Designing a minibinder against 2,5-diketo-D-gluconic acid reductase B: residue-by-residue notes

The chemical problem here is a mixed surface. The target, 2,5-diketo-D-gluconic acid reductase B, presents several arginines and a lysine close to glutamates, with threonines, a proline and a few greasy side chains between them. A binder has to place charge, polarity and bulk correctly over short distances. The enzyme makes a precursor of vitamin C. Both the structures and the outcomes below come from computation, not measurement, and real binding may differ.

Target sequence: MPNIPTISLNDGRPFAEPGLGTYNLRGDEGVAAMVAAIDSGYRLLDTAVNYENESEVGRAVRASSVDRDELIVASKIPGRQHGRAEAVDSIRGSLDRLGLDVIDLQLIHWPNPSVGRWLDTWRGMIDAREAGLVRSIGVSNFTEPMLKTLIDETGVTPAVNQVELHPYFPQAALRAFHDEHGIRTESWSPLARRSELLTEQLLQELAVVYGVTPTQVVLRWHVQLGSTPIPKSADPDRQRENADVFGFALTADQVDAISGLERGRLWDGDPDTHEEM

Starting binder sequence: MSKMEEYLEVIRRFKEKLKAEGYSEEEIRAALEYLKDVYVDAFADEEFATEEEKQKLRDAAQKIIDE

Backbone model:
């Protein structure tokens, strides 16, 4: 779709929005879905070791008519691979499965605080970047205190923090911290799947006002908050709809009204307690 | 309640809400058809739904829409 912008991370590297969440895009069908998304204008592909589809992402990159340098491939280190040396080993494994020479954005998937090794993992991420294995380094599901610790202990600010974020859980305080420190917010579950979000009267009415869908209203809201949504879809029509959010703009009052739908975290996944190995 | 049943309940409640608010039959159908398409896609992603399970959700949602 026209008008999908490119943005820069705090390290000067390119980024893009929206991103394509690739969870559950597997096999030949998953590869085809990712190629179709790239053909539609997506440039950011978000995977992880735990998605078990890094090889399919690599296949999609190679099958694409878009140059590798125009694509942003992101992956994530699972809890079982936390540690300084372990992080470097995890990244080399991801490179092998992807079939790529470099990962554009590497994340720590969850802090896993009971494992207690996320700071050492961050040090390993820094080592991997210095070694040229990854370009940008960030985190996912980190709290403000955890981010403060990373920055204070290493002097290296994460480029990204990917978190649960949608109108039922807009994360105003965490986003303010991110903005203050130049950390890019990414939104997982940006549409609050399985919830009643898309049936909210406010969203239905705004969709009519702008001649768009309720999904497009929500995704535009993410963009206007300064967060990059990572919607997932194998369906080409959904992919195009999800990307086509740059032809209208919500007013500040409308953005505030949508944020007012807040009810709290929807899924198990409190960063202070959640373990995902 | 199964994940499929959760989606269907949202569709059913939305239909009743739109009727109570006085929307036309055409408006209600369009809104529900859109929600069905989005939910079938979300169900596939969330539950690793087979093509058979996706079709089951699609058919059940269509039944609610058609009354």
């Amino acid at each position: 779709m026209p008008n999908i912008p490119t943005i820069s991370l705090n390290d000067g590297r390119p980024f893009a929005e929206p991103g394509l969440g690739t969870y559950n895009l597997r096999g030949d069908e998953g590869v085809a879905a990712m190629v179709a998304a790239i053909d539609s204008g997506y440039r950011l592909l978000d995977t992880a070791v735990n998605y078990e589809n890094e090889s399919e992402v690599g296949r999609a990159v190679r099958a694409s008519s878009v140059d590798r340098d125009e694509l942003i491939v992101a992956s994530k280190i699972p809890g079982r691979q936390h540690g300084r040396a372990e992080a470097v080993d995890s990244i080399r494994g991801s490179l092998d499965r992807l079939g790529l020479d470099v990962i554009d954005l590497q994340l720590i998937h969850w802090p896993n605080p009971s494992v207690g090794r996320w700071l050492d993992t961050w040090r390993g991420m820094i080592d991997a970047r210095e070694a040229g294995l990854v370009r940008s380094i960030g985190v996912s599901n980190f709290t403000e205190p955890m981010l403060k610790t990373l920055i204070d202990e290493t002097g290296v600010t994460p480029a990204v923090n990917q978190v649960e974020l949608h109108p039922y859980f807009p994360q105003a305080a965490l986003r303010a911290f991110h903005d203050e420190h130049g950390i890019r917010t990414e939104s997982w579950s940006p549409l609050a799947r399985r919830s009643e979000l898309l049936t909210e009267q406010l969203l239905q009415e705004l969709a009519v006002v702008y001649g768009v869908t309720p999904t497009q209203v929500v995704l535009r809201w993410h963009v206007q908050l300064g967060s990059t949504p990572i919607p997932k879809s194998a369906d080409p029509d959904r992919q195009r709809e999800n990307a086509d959010v740059f032809g209208f703009a919500l007013t500040a009052d409308q953005v505030d009204a949508i944020s007012g739908l807040e009810r709290g975290r929807l899924w198990d996944g409190d960063p202070d307690t959640h373990e995902e190995m | 309640m199964s994940k499929m049943e959760e989606y269907l309940e949202v569709i059913r409640r939305f239909k009743e809400k739109l009727k109570a608010e006085g929307y036309s039959e055409e408006e209600i159908r369009a809104a529900l058809e859109y929600l069905k398409d989005v939910y079938v896609d979300a169900f596939a992603d969330e539950e690793f739904a087979t093509e058979e399970e996706k079709q089951k959700l699609r058919d059940a949602a269509q039944k609610i829409i058609d009354e």

The starting binder, 67 residues long, used two helices. In the modelled complex, R13 on helix 1 paired with the target's E196, while F14 sat against T199 and Q204. On helix 2, Y34 faced T213, P214, T215 and E241, and the acidic residues D45, E46 and E47 met R193 and R194. Each variant below is compared with the reference, meaning the best design at that point.

1. The first replacement was Y34L, on helix 2. Y34 hydrogen-bonded to the target's T213, T215 and E241 and also lay against P214. The predicted outcome of Y34L for engagement of the target was a large loss, so the starting design stayed the reference. The binder's pose shifted, and L34 now rested on T199 and Q204. Leucine cannot hydrogen-bond through its side chain, and an oily group probably suited these polar surroundings poorly.

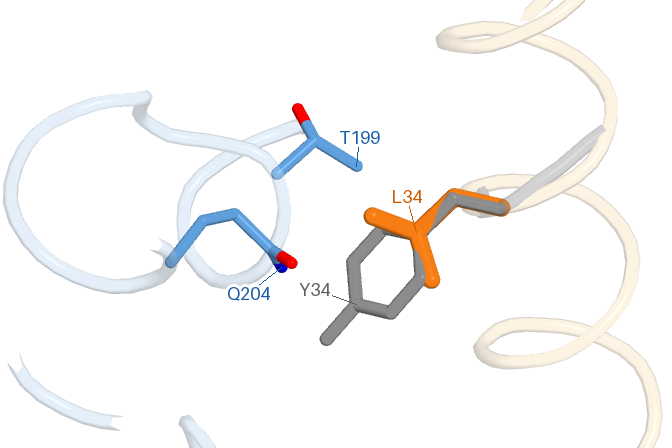
Y34L, with the old side chain in gray, the new one in orange and target residues T199 and Q204 in blue. Each close-up shows one of several predicted models, with close polar atoms joined by dashes; some don't hold up in repeat predictions, and the text doesn't count them.

2. Next came V38L, one turn further along helix 2. V38 sat near the target's L198, T215 and R238 without firm contact. Relative to the reference, V38L was predicted to weaken the association with the target greatly, and it was dropped. L38 actually gained contact with L198 and R238, while the binder's D41 lost its contact with R238. The contacts do not account for so large a drop; the extra bulk may have been hard to accommodate.

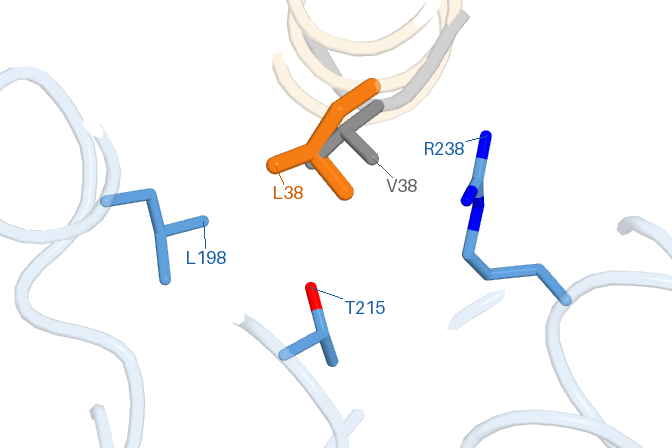
V38L, shown with target residues L198, T215 and R238.

3. Y34S returned to the position facing T213, P214, T215 and E241, again replacing the hydrogen-bonding tyrosine. The Y34S variant showed essentially unchanged predicted binding to the target, and the reference was kept. S34 made only marginal contact with that group. Elsewhere, the binder's L18 and Y23 reached Q204, and Y23 also met V208, while K17 lost its hydrogen bond to the backbone of T199. Those new contacts may have offset what the tyrosine had supplied, and serine is at least small and polar.

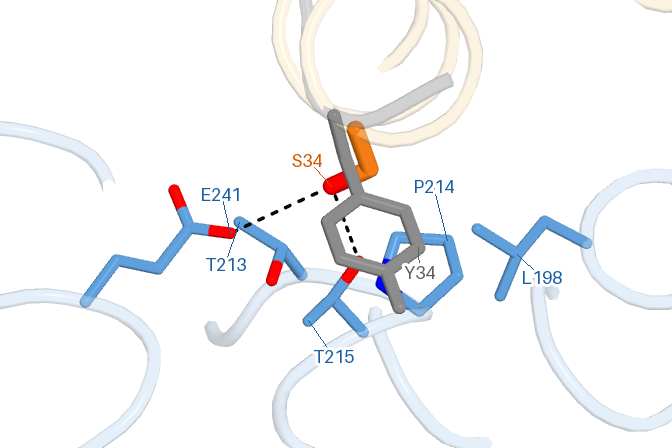
Y34S, shown with target residues L198, T213, P214, T215 and E241.

4. Four helix 2 replacements were combined: Y34G + L35F + V38Y + D45Y. In the reference, Y34 held the threonine and E241 contacts, L35 touched T199, V38 sat loosely near L198, and D45 formed a salt bridge with R193. The predicted outcome of this combination for engagement of the target was a large loss, and it was not carried forward. G34 had no steady target contact, F35 met L198 and T199, and Y38 met L191 and L198. Y45 kept its backbone hydrogen bond to N24 but, being uncharged, could not keep the salt bridge. That may have contributed, though the replacements cannot be separated.

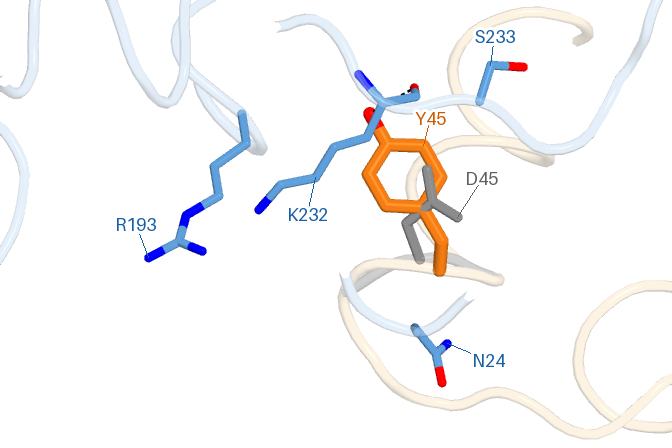
D45Y, shown with target residues N24, R193, K232 and S233.

5. F48T changed the loop just after helix 2, where F48 lay against the target's Y23 and N24. Relative to the reference, F48T was not predicted to alter the association with the target appreciably, and the reference stood. T48 hydrogen-bonded to N24. The binder's E6 gained contact with R194, while E47 lost its salt bridge to that same arginine. A polar contact seems to have stood in for an aromatic one at this edge.

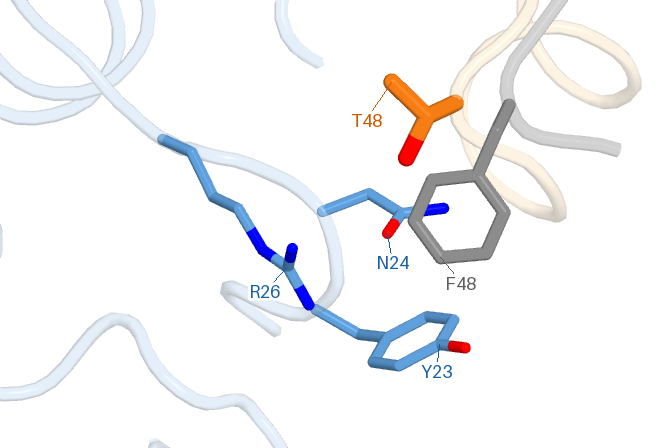
F48T, shown with target residues Y23, N24 and R26.

6. Y39K, on helix 2, replaced a tyrosine whose side chain hydrogen-bonded to the backbone of the target's S195. The Y39K variant showed improved predicted binding to the target and became the new reference. K39 hydrogen-bonded to the backbone of both R193 and S195, which may explain the gain despite the arginines nearby. Some contacts were given up: the binder's K3 and Y7 moved off R194, and D41 moved off R238.

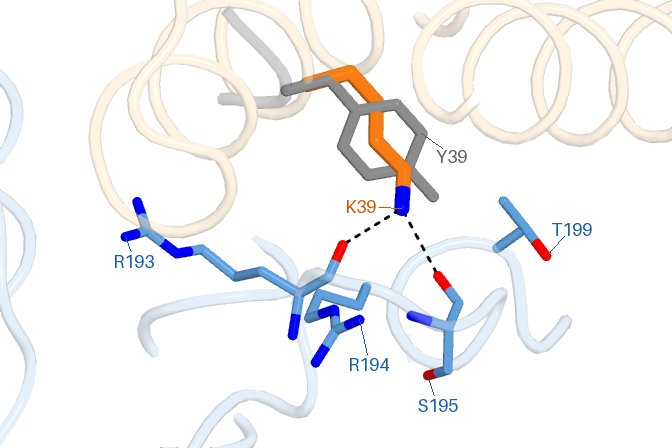
Y39K, shown with target residues R193, R194, S195 and T199.

7. F14L + E21A + A44L + F48Y spanned both helices and the loop. F14 touched T199 and Q204, E21 sat near Q201, A44 near N24, and F48 against Y23 and N24. The predicted outcome of this combination for engagement of the target was a large loss, and the K39 design remained the reference. The model settled on no reliable placement, so no new contacts can be read and no single replacement can be blamed.

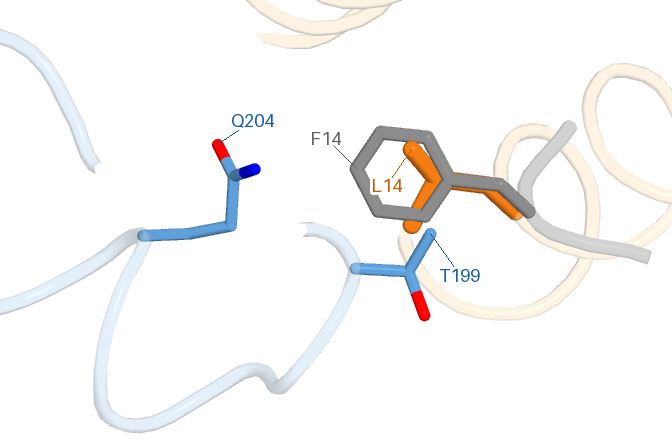
F14L, shown with target residues T199 and Q204.

8. V10L + D37E + K39L + A42E came next. V10 touched E196, D37 made a backbone hydrogen bond to R238, K39 held the R193 and S195 backbone, and A42 rested on R193. Relative to the reference, this combination was predicted to weaken the association with the target greatly, and it was set aside. L10 moved to R194, E37 was only loosely near R238, and L39 had no steady contact. E42 stayed on R193 and hydrogen-bonded to the backbone of R194. Leucine's inability to replace lysine's hydrogen bonds is a plausible contributor, but not an isolated one.

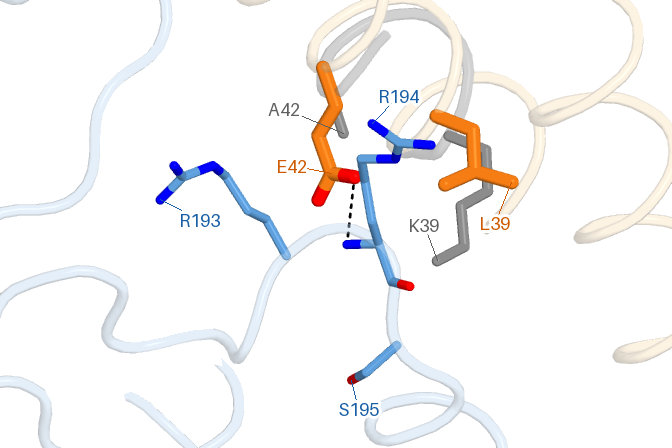
A42E and K39L, shown with target residues R193, R194 and S195.

9. F14L was then made alone, replacing the helix 1 phenylalanine that touched T199 and Q204. The F14L variant showed greatly reduced predicted binding to the target, leaving the reference unchanged. L14 kept T199 but lost Q204, and the binder's D45 lost some contact with R193. The smaller, non-aromatic side chain probably filled this spot less well. This shows that F14L is damaging by itself, without clearing its earlier partners.

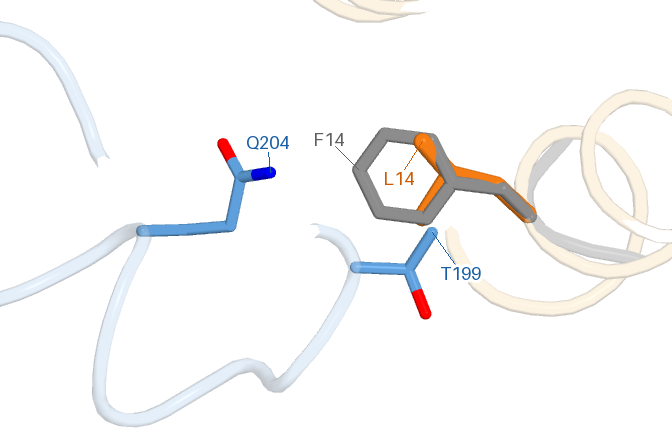
F14L on its own, shown with target residues T199 and Q204.

10. V10S + Y34H + K39Y + D45W altered four contact positions. V10 touched E196, Y34 bonded to T213, T215 and E241, K39 held the R193 and S195 backbone, and D45 paired with R193 while also touching K232. The predicted outcome of this combination for engagement of the target was a large loss, so it was discarded. No dependable pose emerged. Losing D45's negative charge beside two basic residues may have hurt, but the individual effects are unresolved.

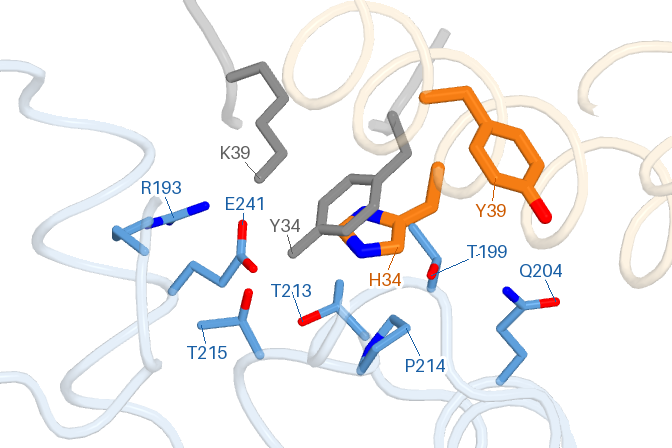
Y34H and K39Y, shown with target residues R193, T199, Q204, T213, P214, T215 and E241.

11. Y34D + K39Y + D41E + E47D restored the original tyrosine at 39 and changed three other helix 2 positions. Y34 bonded to T213, T215 and E241, K39 to the R193 and S195 backbone, D41 to R238, and E47 to R194. Relative to the reference, this combination was predicted to strengthen the association with the target, and it became the new reference. D34 formed a salt bridge with R238 and hydrogen bonds to T215, despite sitting near the like-charged E241. Y39 bonded to the S195 backbone, E41 to S233, and D47 kept the R194 salt bridge. The new charge pairing at 34 is a likely contributor, but credit must be shared.

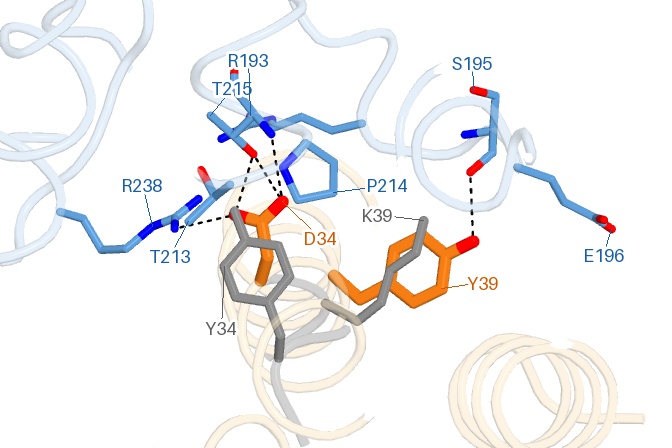
Y34D and K39Y, shown with target residues R193, S195, E196, T213, P214, T215 and R238.

12. K3W + F14Y + D34S + D47Y followed. K3 sat near the like-charged R194, F14 touched T199, D34 paired with R238 and bonded to T215, and D47 paired with R194. This variant showed greatly reduced predicted binding to the target, and the D34 design stayed the reference. No trustworthy pose was obtained. Two acidic partners for arginines were removed together, which may matter, but the four effects cannot be untangled.

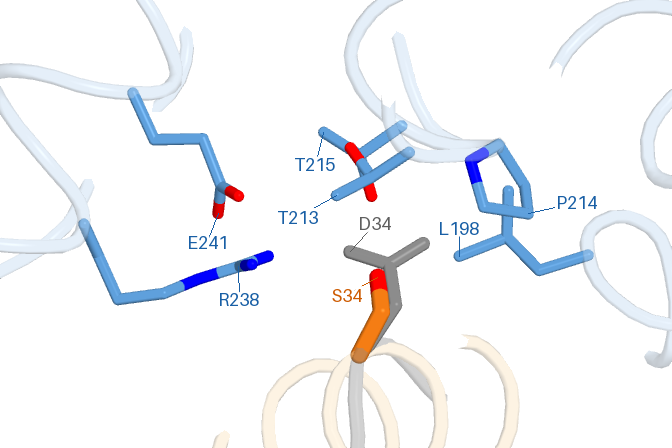
D34S, shown with target residues L198, T213, P214, T215, R238 and E241.

13. D34K reversed the charge at the position that paired with R238 and bonded to T215. The predicted outcome of D34K for engagement of the target was a large loss, and D34 was retained. The pose shifted, K34 had no steady target contact, and the binder's L18 and Y23 lost Q204. E6 gained a salt bridge with R194, evidently not enough to compensate. Repulsion between lysine and R238 is the likely reason.

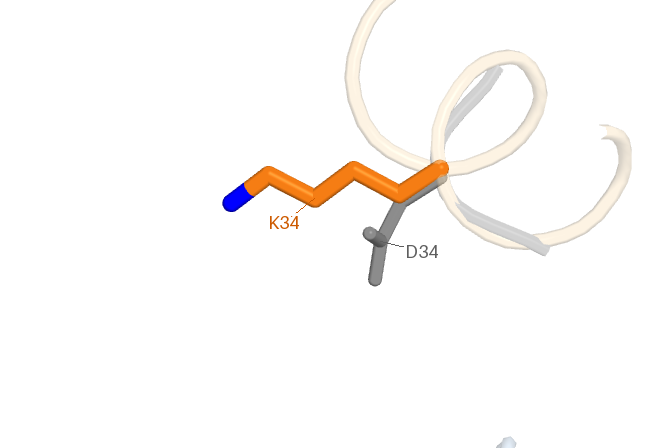
D34K, with no target residue close enough to be drawn.

14. E46L, near the end of helix 2, removed a glutamate that paired with R193 and lay against R194. Relative to the reference, E46L was not predicted to alter the association with the target appreciably, so it was not adopted. L46 rested on both arginines and made a backbone hydrogen bond to R194, while the binder's Y7 and Y39 also gained contact with R194. These contacts may have balanced the lost salt bridge.

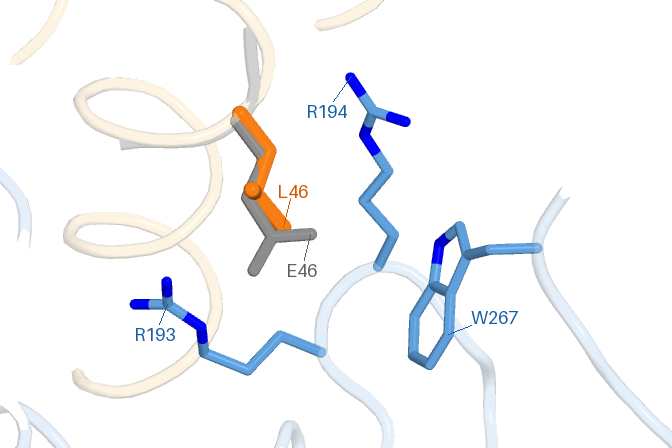
E46L, shown with target residues R193, R194 and W267.

15. K17R + L18I + Y39R + A42V touched both helices. K17 sat near T199 and Q201, L18 touched Q204, Y39 bonded to the S195 backbone, and A42 rested on R193. This variant showed greatly reduced predicted binding to the target and was rejected. No clear pose was available to explain why. Positive charge at 39 is not a safe explanation, since Y39K had been favorable earlier.

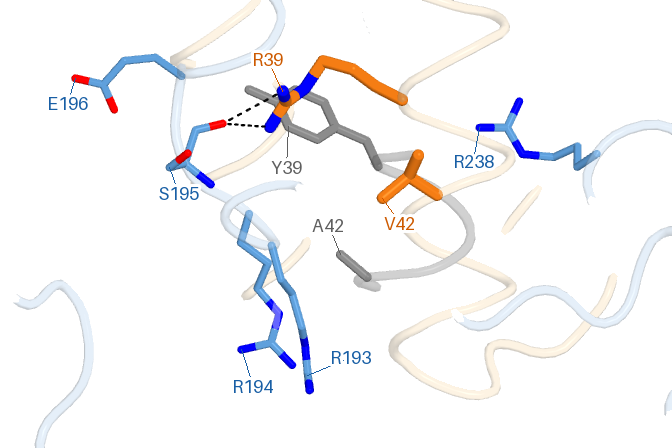
Y39R and A42V, shown with target residues R193, R194, S195, E196 and R238.

The best design overall was therefore the Y34D + K39Y + D41E + E47D variant, predicted to bind far better than the starting binder. With tyrosine back at 39, it differs from the start by Y34D, D41E and E47D.

Final binder sequence: MSKMEEYLEVIRRFKEKLKAEGYSEEEIRAALEDLKDVYVEAFADEDFATEEEKQKLRDAAQKIIDE

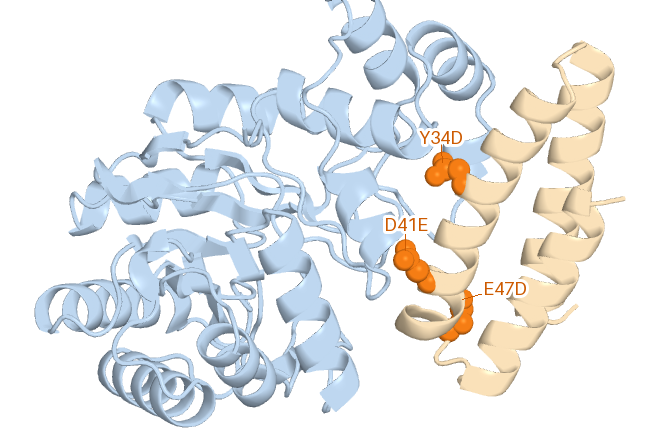
The whole final complex, with the target in pale blue, the binder in pale orange and the side chains that differ from the start as orange spheres.

What the predictions favor for this target is a binder that matches its charges locally. Position 34, facing T213, T215 and R238, favors a small polar or acidic side chain: aspartate arrived in the best combination, serine alone matched tyrosine, and leucine and lysine each failed alone. Position 14, against T199, wants phenylalanine rather than leucine; tyrosine was tried only within a failed group. Position 38, by L198, favors valine over leucine.

Along R193 and R194, acidic residues at 45 and 47 are the sensible default, although their loss was tested only in combinations. Position 46 is more forgiving, as leucine was tolerated. Position 39 should reach the S195 backbone, which both tyrosine and lysine did. Position 41 can be aspartate or glutamate, and 48 accepts threonine. R13 opposite E196 is a reasonable charge pair to keep, though it was never varied. The main things to avoid are positive charge facing R238 and the assumption that more greasy contact means better binding: V38L gained contacts and was still predicted to be much worse.